The target is a DUF4224 domain-containing protein from Methylotenera sp.

Target sequence: MSLFLAQTDLIQLTGYARKAKQCAQLSIMNIPYRVNVRGEPLVTIAYINGLKAEPIKTGWQSNLMAA

Starting nanobody, numbered sequentially along the chain: QVQLQESGGGLVQAGGSLRLSCAVSGSVFRIALNDWYRQAPGKQRELVASLTNTGYADYADSVKGRFTITRDNAKNTVYLQMNSLKPEDTAVYYCHAEIQLSRRSGRSSEYWGQGTQVTVSS

Predicted complex (target, then binder):
Amino acid sequence: MSLFLAQTDLIQLTGYARKAKQCAQLSIMNIPYRVNVRGEPLVTIAYINGLKAEPIKTGWQSNLMAA
Amino acid sequence: QVQLQESGGGLVQAGGSLRLSCAVSGSVFRIALNDWYRQAPGKQRELVASLTNTGYADYADSVKGRFTITRDNAKNTVYLQMNSLKPEDTAVYYCHAEIQLSRRSGRSSEYWGQGTQVTVSS
Repeated sequence: MSLFLAQTDLIQLTGYARKAKQCAQLSIMNIPYRVNVRGEPLVTIAYINGLKAEPIKTGWQSNLMAA
Repeated sequence: QVQLQESGGGLVQAGGSLRLSCAVSGSVFRIALNDWYRQAPGKQRELVASLTNTGYADYADSVKGRFTITRDNAKNTVYLQMNSLKPEDTAVYYCHAEIQLSRRSGRSSEYWGQGTQVTVSS
């Protein structure tokens, strides 16, 4: 069982293959990551799995009521 | 409006040094990536150096050990120190940034400067 997203997962998540752009996008998305000595972002699989449990909490309830 | 303005280019003899500056003006929440690109006549634009918001710097092999990218966050200015310049470094150098304009945005936009000419004579 891998602890971190593979490169293919990072490309799917961020849309970029270039590690600097992956880091930039992860920062913009507020996804926590660490950077190894080669500059590659490390994102835990556990964090990503935790995101699936958090629904959208605000805004769309108001829009539904305004109709 | 966000603008990028390069300065510091010019004519220098081989073996010399130049420091390019790129000032980011306007209201920004986060500069997520700073790059320097260059384009020589008849060639494709190439990435020269990058600096992430976490401070990781990376360089093209052709400039590694000679060029250094840094950033002054208080001035929203990124620098490219170019040492041991060679005629092959002659190009227009472009500042590029990925900038998030507001905290609530999950997106960035790409911004480019107008370019500054660097000419290295032998």

All structures and binding effects here are predicted by computation, and none is measured experimentally.

Problem: What does E98W, in the nanobody's CDR3, do to the starting design?

Solution: It is predicted to bind worse. In the parent, the best design so far, E98 packs against the target's K21 and forms a salt bridge with it. The mutant cannot be placed reliably on the target, so its contacts are unknown. Tryptophan may give up the charge pairing without fitting well enough to compensate. The starting design remains the parent.

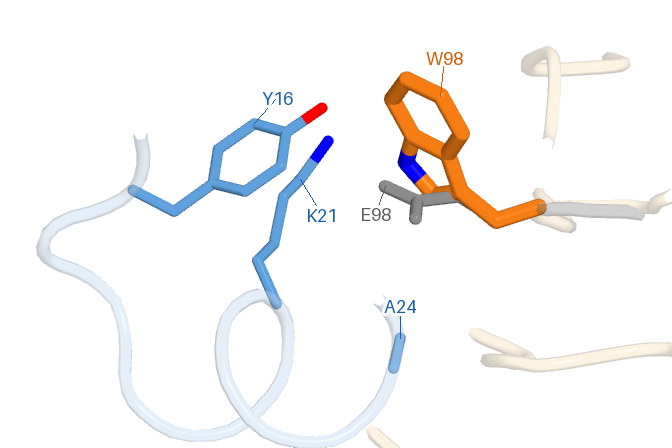
E98W overlaid on the parent's pose near target Y16, K21 and A24, with the old side chain gray, the new one orange and target residues blue. These views use one predicted model apiece and draw its polar contacts as dashes; some don't hold up in repeat predictions, and the text doesn't count them.

Problem: How does L33Y, in CDR1, compare with the parent?

Solution: It comes out behind in the prediction and is dropped. The binder's L33 rests against target K21, whose long hydrocarbon stem suits a nonpolar neighbor. With tyrosine, no dependable binding arrangement emerges. The longer, rigid side chain may be awkward in the space leucine fills.

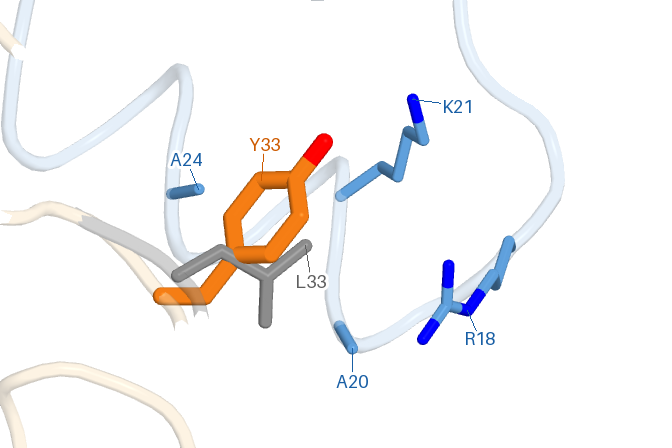
L33Y overlaid on the parent's pose, with target R18, A20, K21 and A24.

Problem: What follows from removing a CDR3 side chain with S105G?

Solution: The mutation is predicted to be tolerated, with no clear gain. S105 only grazes target I28, and glycine makes no consistent contact, so the serine probably contributes little. The binder's E98 also stops packing against target K21, at no evident cost. The parent stays.

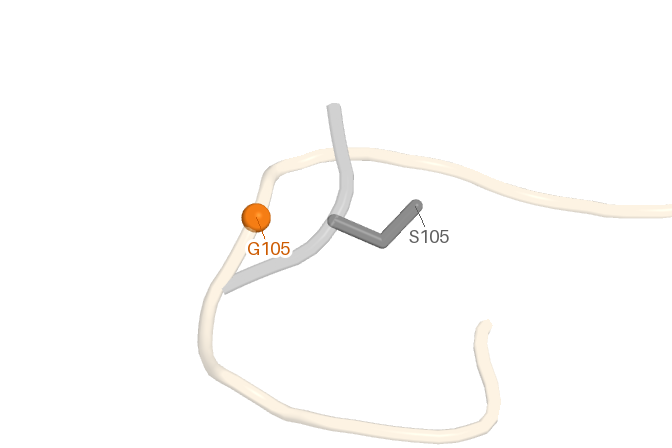
S105G, with no target residue near enough to be drawn.

Problem: What is the effect of L33Q+Y56Q, which puts glutamine in both CDR1 and CDR2?

Solution: The pair is expected to hurt and is not kept. In the parent, L33 packs against target K21, while Y56 lies against target R38 and G39 and hydrogen bonds to the R38 backbone. The mutant's position on the target is uncertain. Flexible, polar glutamines may replace those packing surfaces poorly, but neither mutation can be blamed individually.

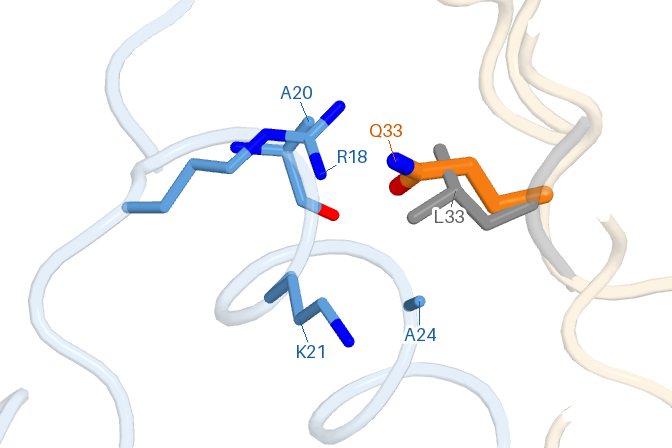
L33Q overlaid on the parent's pose, with target R18, A20, K21 and A24.

Problem: How does the design respond to Q100Y in CDR3?

Solution: The modelled interaction gets weaker, so the parent is unchanged. Q100 makes only slight contact with target I28, and the tyrosine variant has no reliable placement. Losing so light a contact hardly explains the result. The ring might crowd the site or alter the shape of the loop.

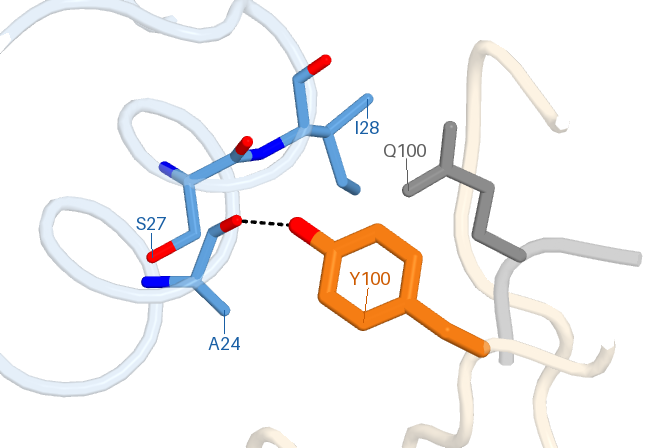
Q100Y, with target A24, S27 and I28.

Problem: What happens with Y56S+G106M, a smaller residue in CDR2 and a larger one in CDR3?

Solution: Predicted binding stays about level. S56 loses the tyrosine's packing and its hydrogen bond to the target's R38 backbone, and merely brushes target V35 and G39. Where G106 lightly touches target Q25 and I28, M106 packs against target M29 and hydrogen bonds to Q25 through its own backbone. The binder's T54 also loses its packing on target Y33. Gains and losses may cancel, and the pair is not adopted.

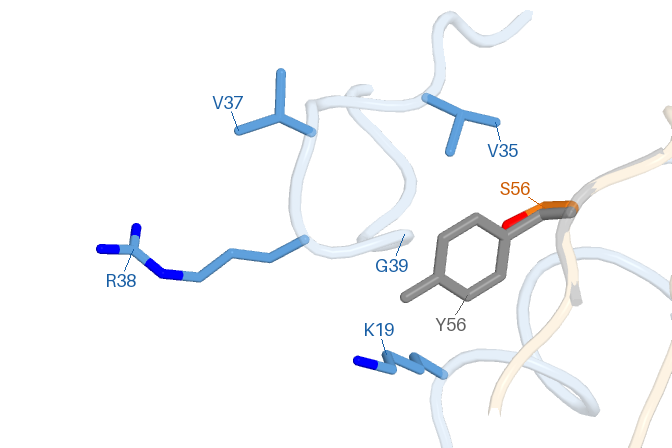
Y56S, with target K19, V35, V37, R38 and G39.

Problem: Does N53H, in CDR2, alter predicted binding?

Solution: It makes little difference. Like asparagine, histidine can donate or accept hydrogen bonds, and it keeps the bond to target S27 while also packing against that residue. Next door, the binder's T54 loses its packing on target Y33. The exchange looks roughly even, and the parent stays.

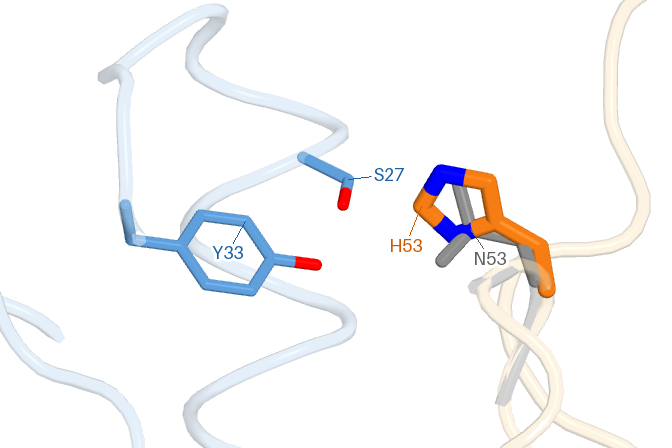
N53H, with target S27 and Y33.

Problem: What does S108G do in CDR3?

Solution: It comes out ahead in the prediction. S108 packs against target I28, whereas G108 only skims target Q25 and I28. Nearby, however, the backbone of the binder's G106 gains a hydrogen bond to Q25. Glycine permits backbone angles that other residues resist, so it may let the loop settle more favorably against the target's helix. This variant becomes the parent.

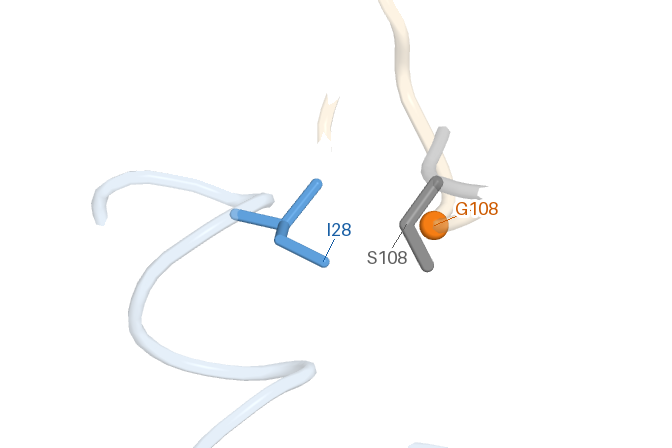
S108G, with target I28.

Problem: How does T52I+E110Q, in CDR2 and CDR3, compare with the S108G parent?

Solution: The two designs are about even in the prediction. T52 packs against target A20, and the larger, nonpolar I52 reaches target C23 as well. Neutral Q110 keeps a hydrogen bond to target K21 in place of the glutamate's salt bridge. Elsewhere, the binder's R30 gains a hydrogen bond to target N30, and its Y56 trades packing and hydrogen bonding at target R38 for packing on V35. Added packing may offset the lost charge pair. Neither mutation is carried forward from this trial.

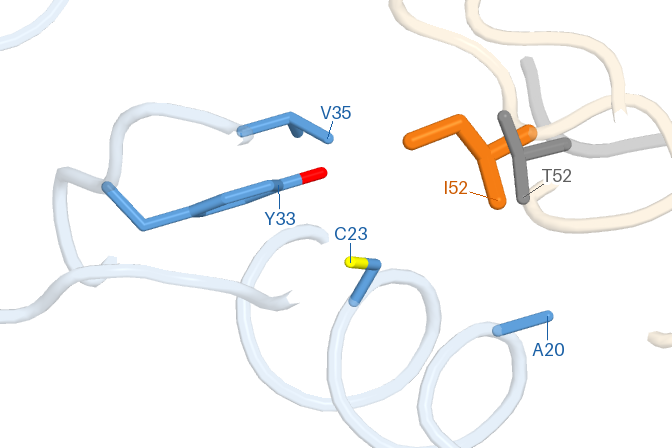
T52I, with target A20, C23, Y33 and V35.

Problem: What comes of E98W+S105T, both in CDR3, on this parent?

Solution: The combination is predicted to be damaging and is discarded. W98 packs against target Y16, but the salt bridge from position 98 to target K21 is gone, and so is the one from the binder's E110. T105, like serine, only grazes target I28. Tryptophan is the likelier cause, given its result alone in the first trial. Its new packing may be too little to repay the losses at K21.

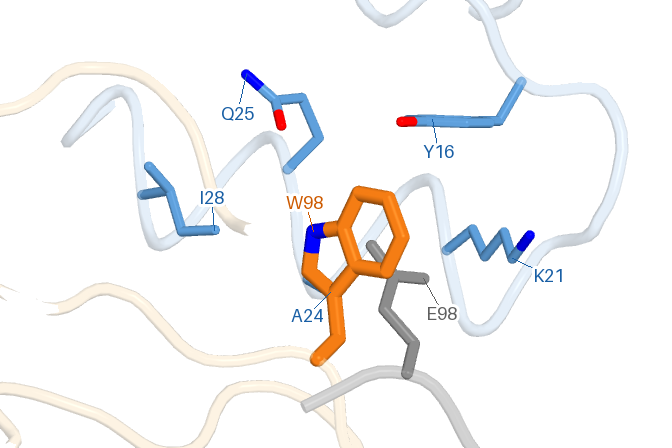
E98W, with target Y16, K21, A24, Q25 and I28.

Problem: How does the CDR3 pair Q100F+E110Q fare?

Solution: It is predicted to bind far worse. In this parent, Q100 packs against target I28 and E110 forms a salt bridge with target K21, while the mutant has no trustworthy placement. The earlier setback with Q100Y, and the tolerance of E110Q alongside T52I, suggest trouble with a ring at position 100. This trial cannot separate the two mutations, and both are dropped.

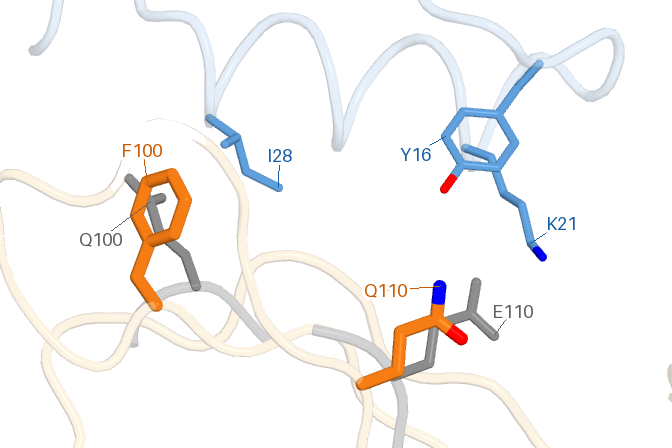
Q100F+E110Q, with target Y16, K21 and I28.

Problem: What is the effect of N53Y in CDR2?

Solution: Modelled binding is essentially unchanged. In the current parent, N53 only lightly touches target S27 and Y33, and the tyrosine retains just the light touch on S27. As with histidine, there seems to be room for a ring but little reward for one. The parent stays.

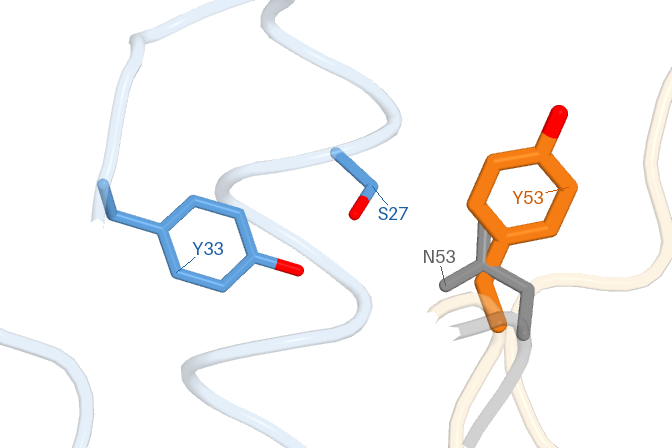
N53Y, with target S27 and Y33.

Problem: What does the CDR1 mutation R30G do?

Solution: It is expected to hurt. The binder's R30 hydrogen bonds to the backbone of target S27, and glycine has no lasting contact with the target. Arginine's long reach and hydrogen-bond donors suit an exposed backbone carbonyl. Losing that link, perhaps along with some loop rigidity, plausibly explains the result. R30 is retained.

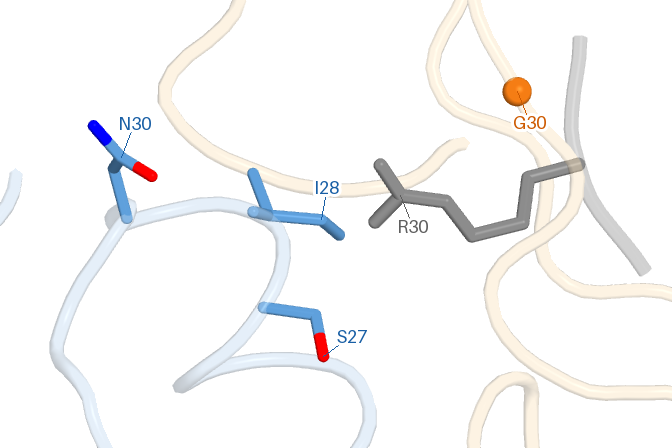
R30G, with target S27, I28 and N30.

Problem: How does T52I+N53D, at neighboring CDR2 positions, compare with the parent?

Solution: The pair is predicted to be advantageous. I52 again extends the threonine's packing on target A20 to include C23. D53 hydrogen bonds to target S27, which N53 only brushes in the parent, and a carboxylate is a good acceptor for a serine hydroxyl. The binder's Y56 gains packing on target V35 and loses its hydrogen bond to the target's R38 backbone. Neither mutation is tried alone, so the credit belongs to the pair. Both join S108G in the new parent.

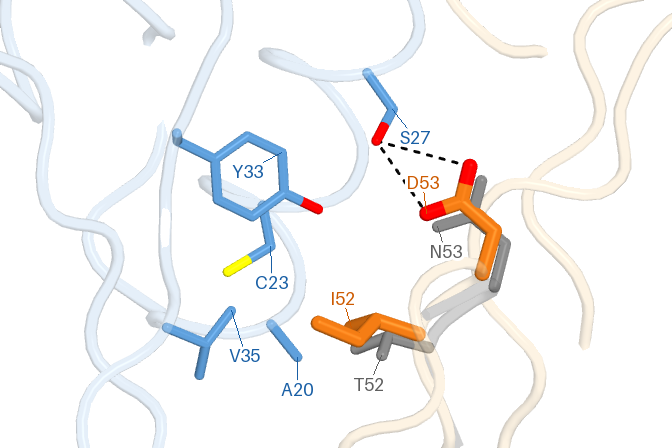
T52I+N53D, with target A20, C23, S27, Y33 and V35.

Problem: What happens with Y56V+R107E, in CDR2 and CDR3?

Solution: The modelled interaction gets much weaker, and the parent stays. Y56 packs against target V35 and G39, while R107 makes only glancing contact with target Q25 and I28. The mutant cannot be positioned with confidence. Valine may cover the tyrosine's patch poorly, or the charge reversal may disturb CDR3. Since Y56S is tolerated alongside G106M, the loss of tyrosine cannot be assumed to explain this alone.

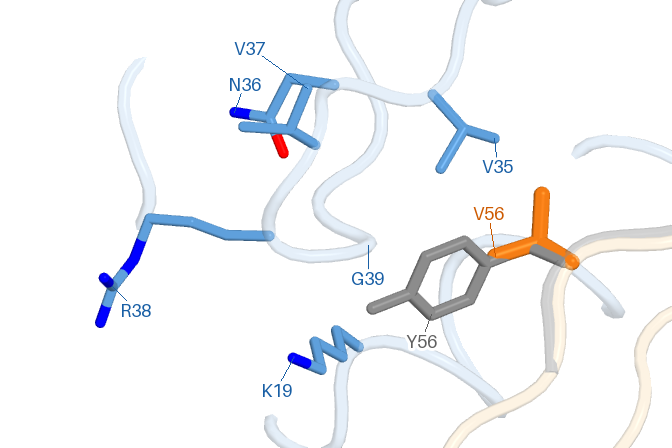
Y56V overlaid on the parent's pose, with target K19, V35, N36, V37, R38 and G39.

Problem: What does E98Y, in CDR3, do on this parent?

Solution: It is predicted to bind better and is kept. E98 offers a salt bridge to target K21. Y98 instead packs against target Y16, K21, A24, Q25 and I28, and hydrogen bonds to Y16 and Q25. The binder's E110 keeps its own salt bridge to K21 and now packs against it too. Tyrosine's single ring and hydroxyl appear to suit this partly nonpolar, partly polar site in a way the bulkier tryptophan does not, although the tryptophan trials use earlier parents.

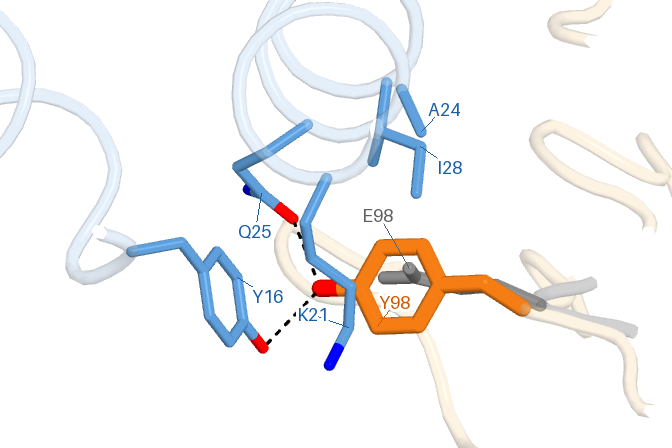
E98Y, with target Y16, K21, A24, Q25 and I28.

The best design overall carries T52I+N53D+E98Y+S108G. It is predicted to bind far better than the starting nanobody, and its interface is modelled with confidence.

Final sequence: QVQLQESGGGLVQAGGSLRLSCAVSGSVFRIALNDWYRQAPGKQRELVASLIDTGYADYADSVKGRFTITRDNAKNTVYLQMNSLKPEDTAVYYCHAYIQLSRRSGRGSEYWGQGTQVTVSS

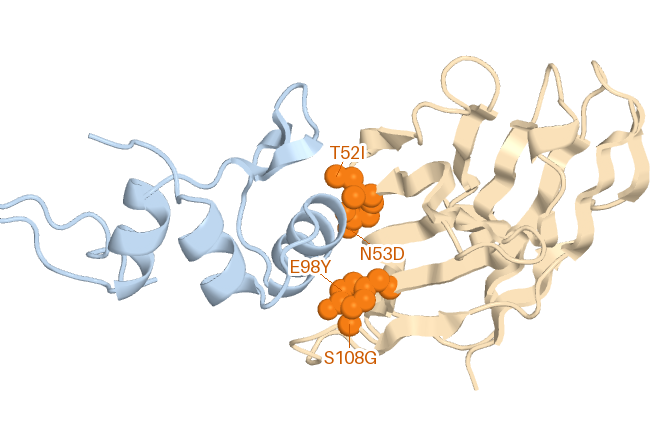
The final complex, with the target pale blue, the binder pale orange and the side chains that differ from the start as orange spheres.

The predictions favor a binder that covers the target's helical face from K19 to I28 with well-fitted packing and polar contacts. In CDR3, that means tyrosine at 98, reaching from target Y16 to I28, with E110 supplying a negative charge for target K21. Glycine at 108 is favored, apparently because it helps the binder's G106 backbone meet target Q25, and Q100 rests against target I28.

In CDR1, the preferred residues are leucine at 33, against target A20 and K21, and arginine at 30, reaching the backbone of target S27. In CDR2, nonpolar I52 against target A20 and C23 is favored together with D53, an acceptor for S27. The binder's Y56 covers target V35 and G39 and, in the final model, hydrogen bonds to the backbones of V37 and G39. The binder's acidic D35 and D58 pair with target R18 and K19, its A32 packs on target A24 and I28, and its framework L47 packs on R18, though no trial tests these positions.

The predictions argue against tryptophan at binder position 98, tyrosine at 33, glycine at 30 and aromatic rings at 100, where only tyrosine is tried alone. L33Q+Y56Q and Y56V+R107E are disfavored as pairs. Rings at 53 and glycine at 105 are predicted to be tolerated but bring no clear benefit.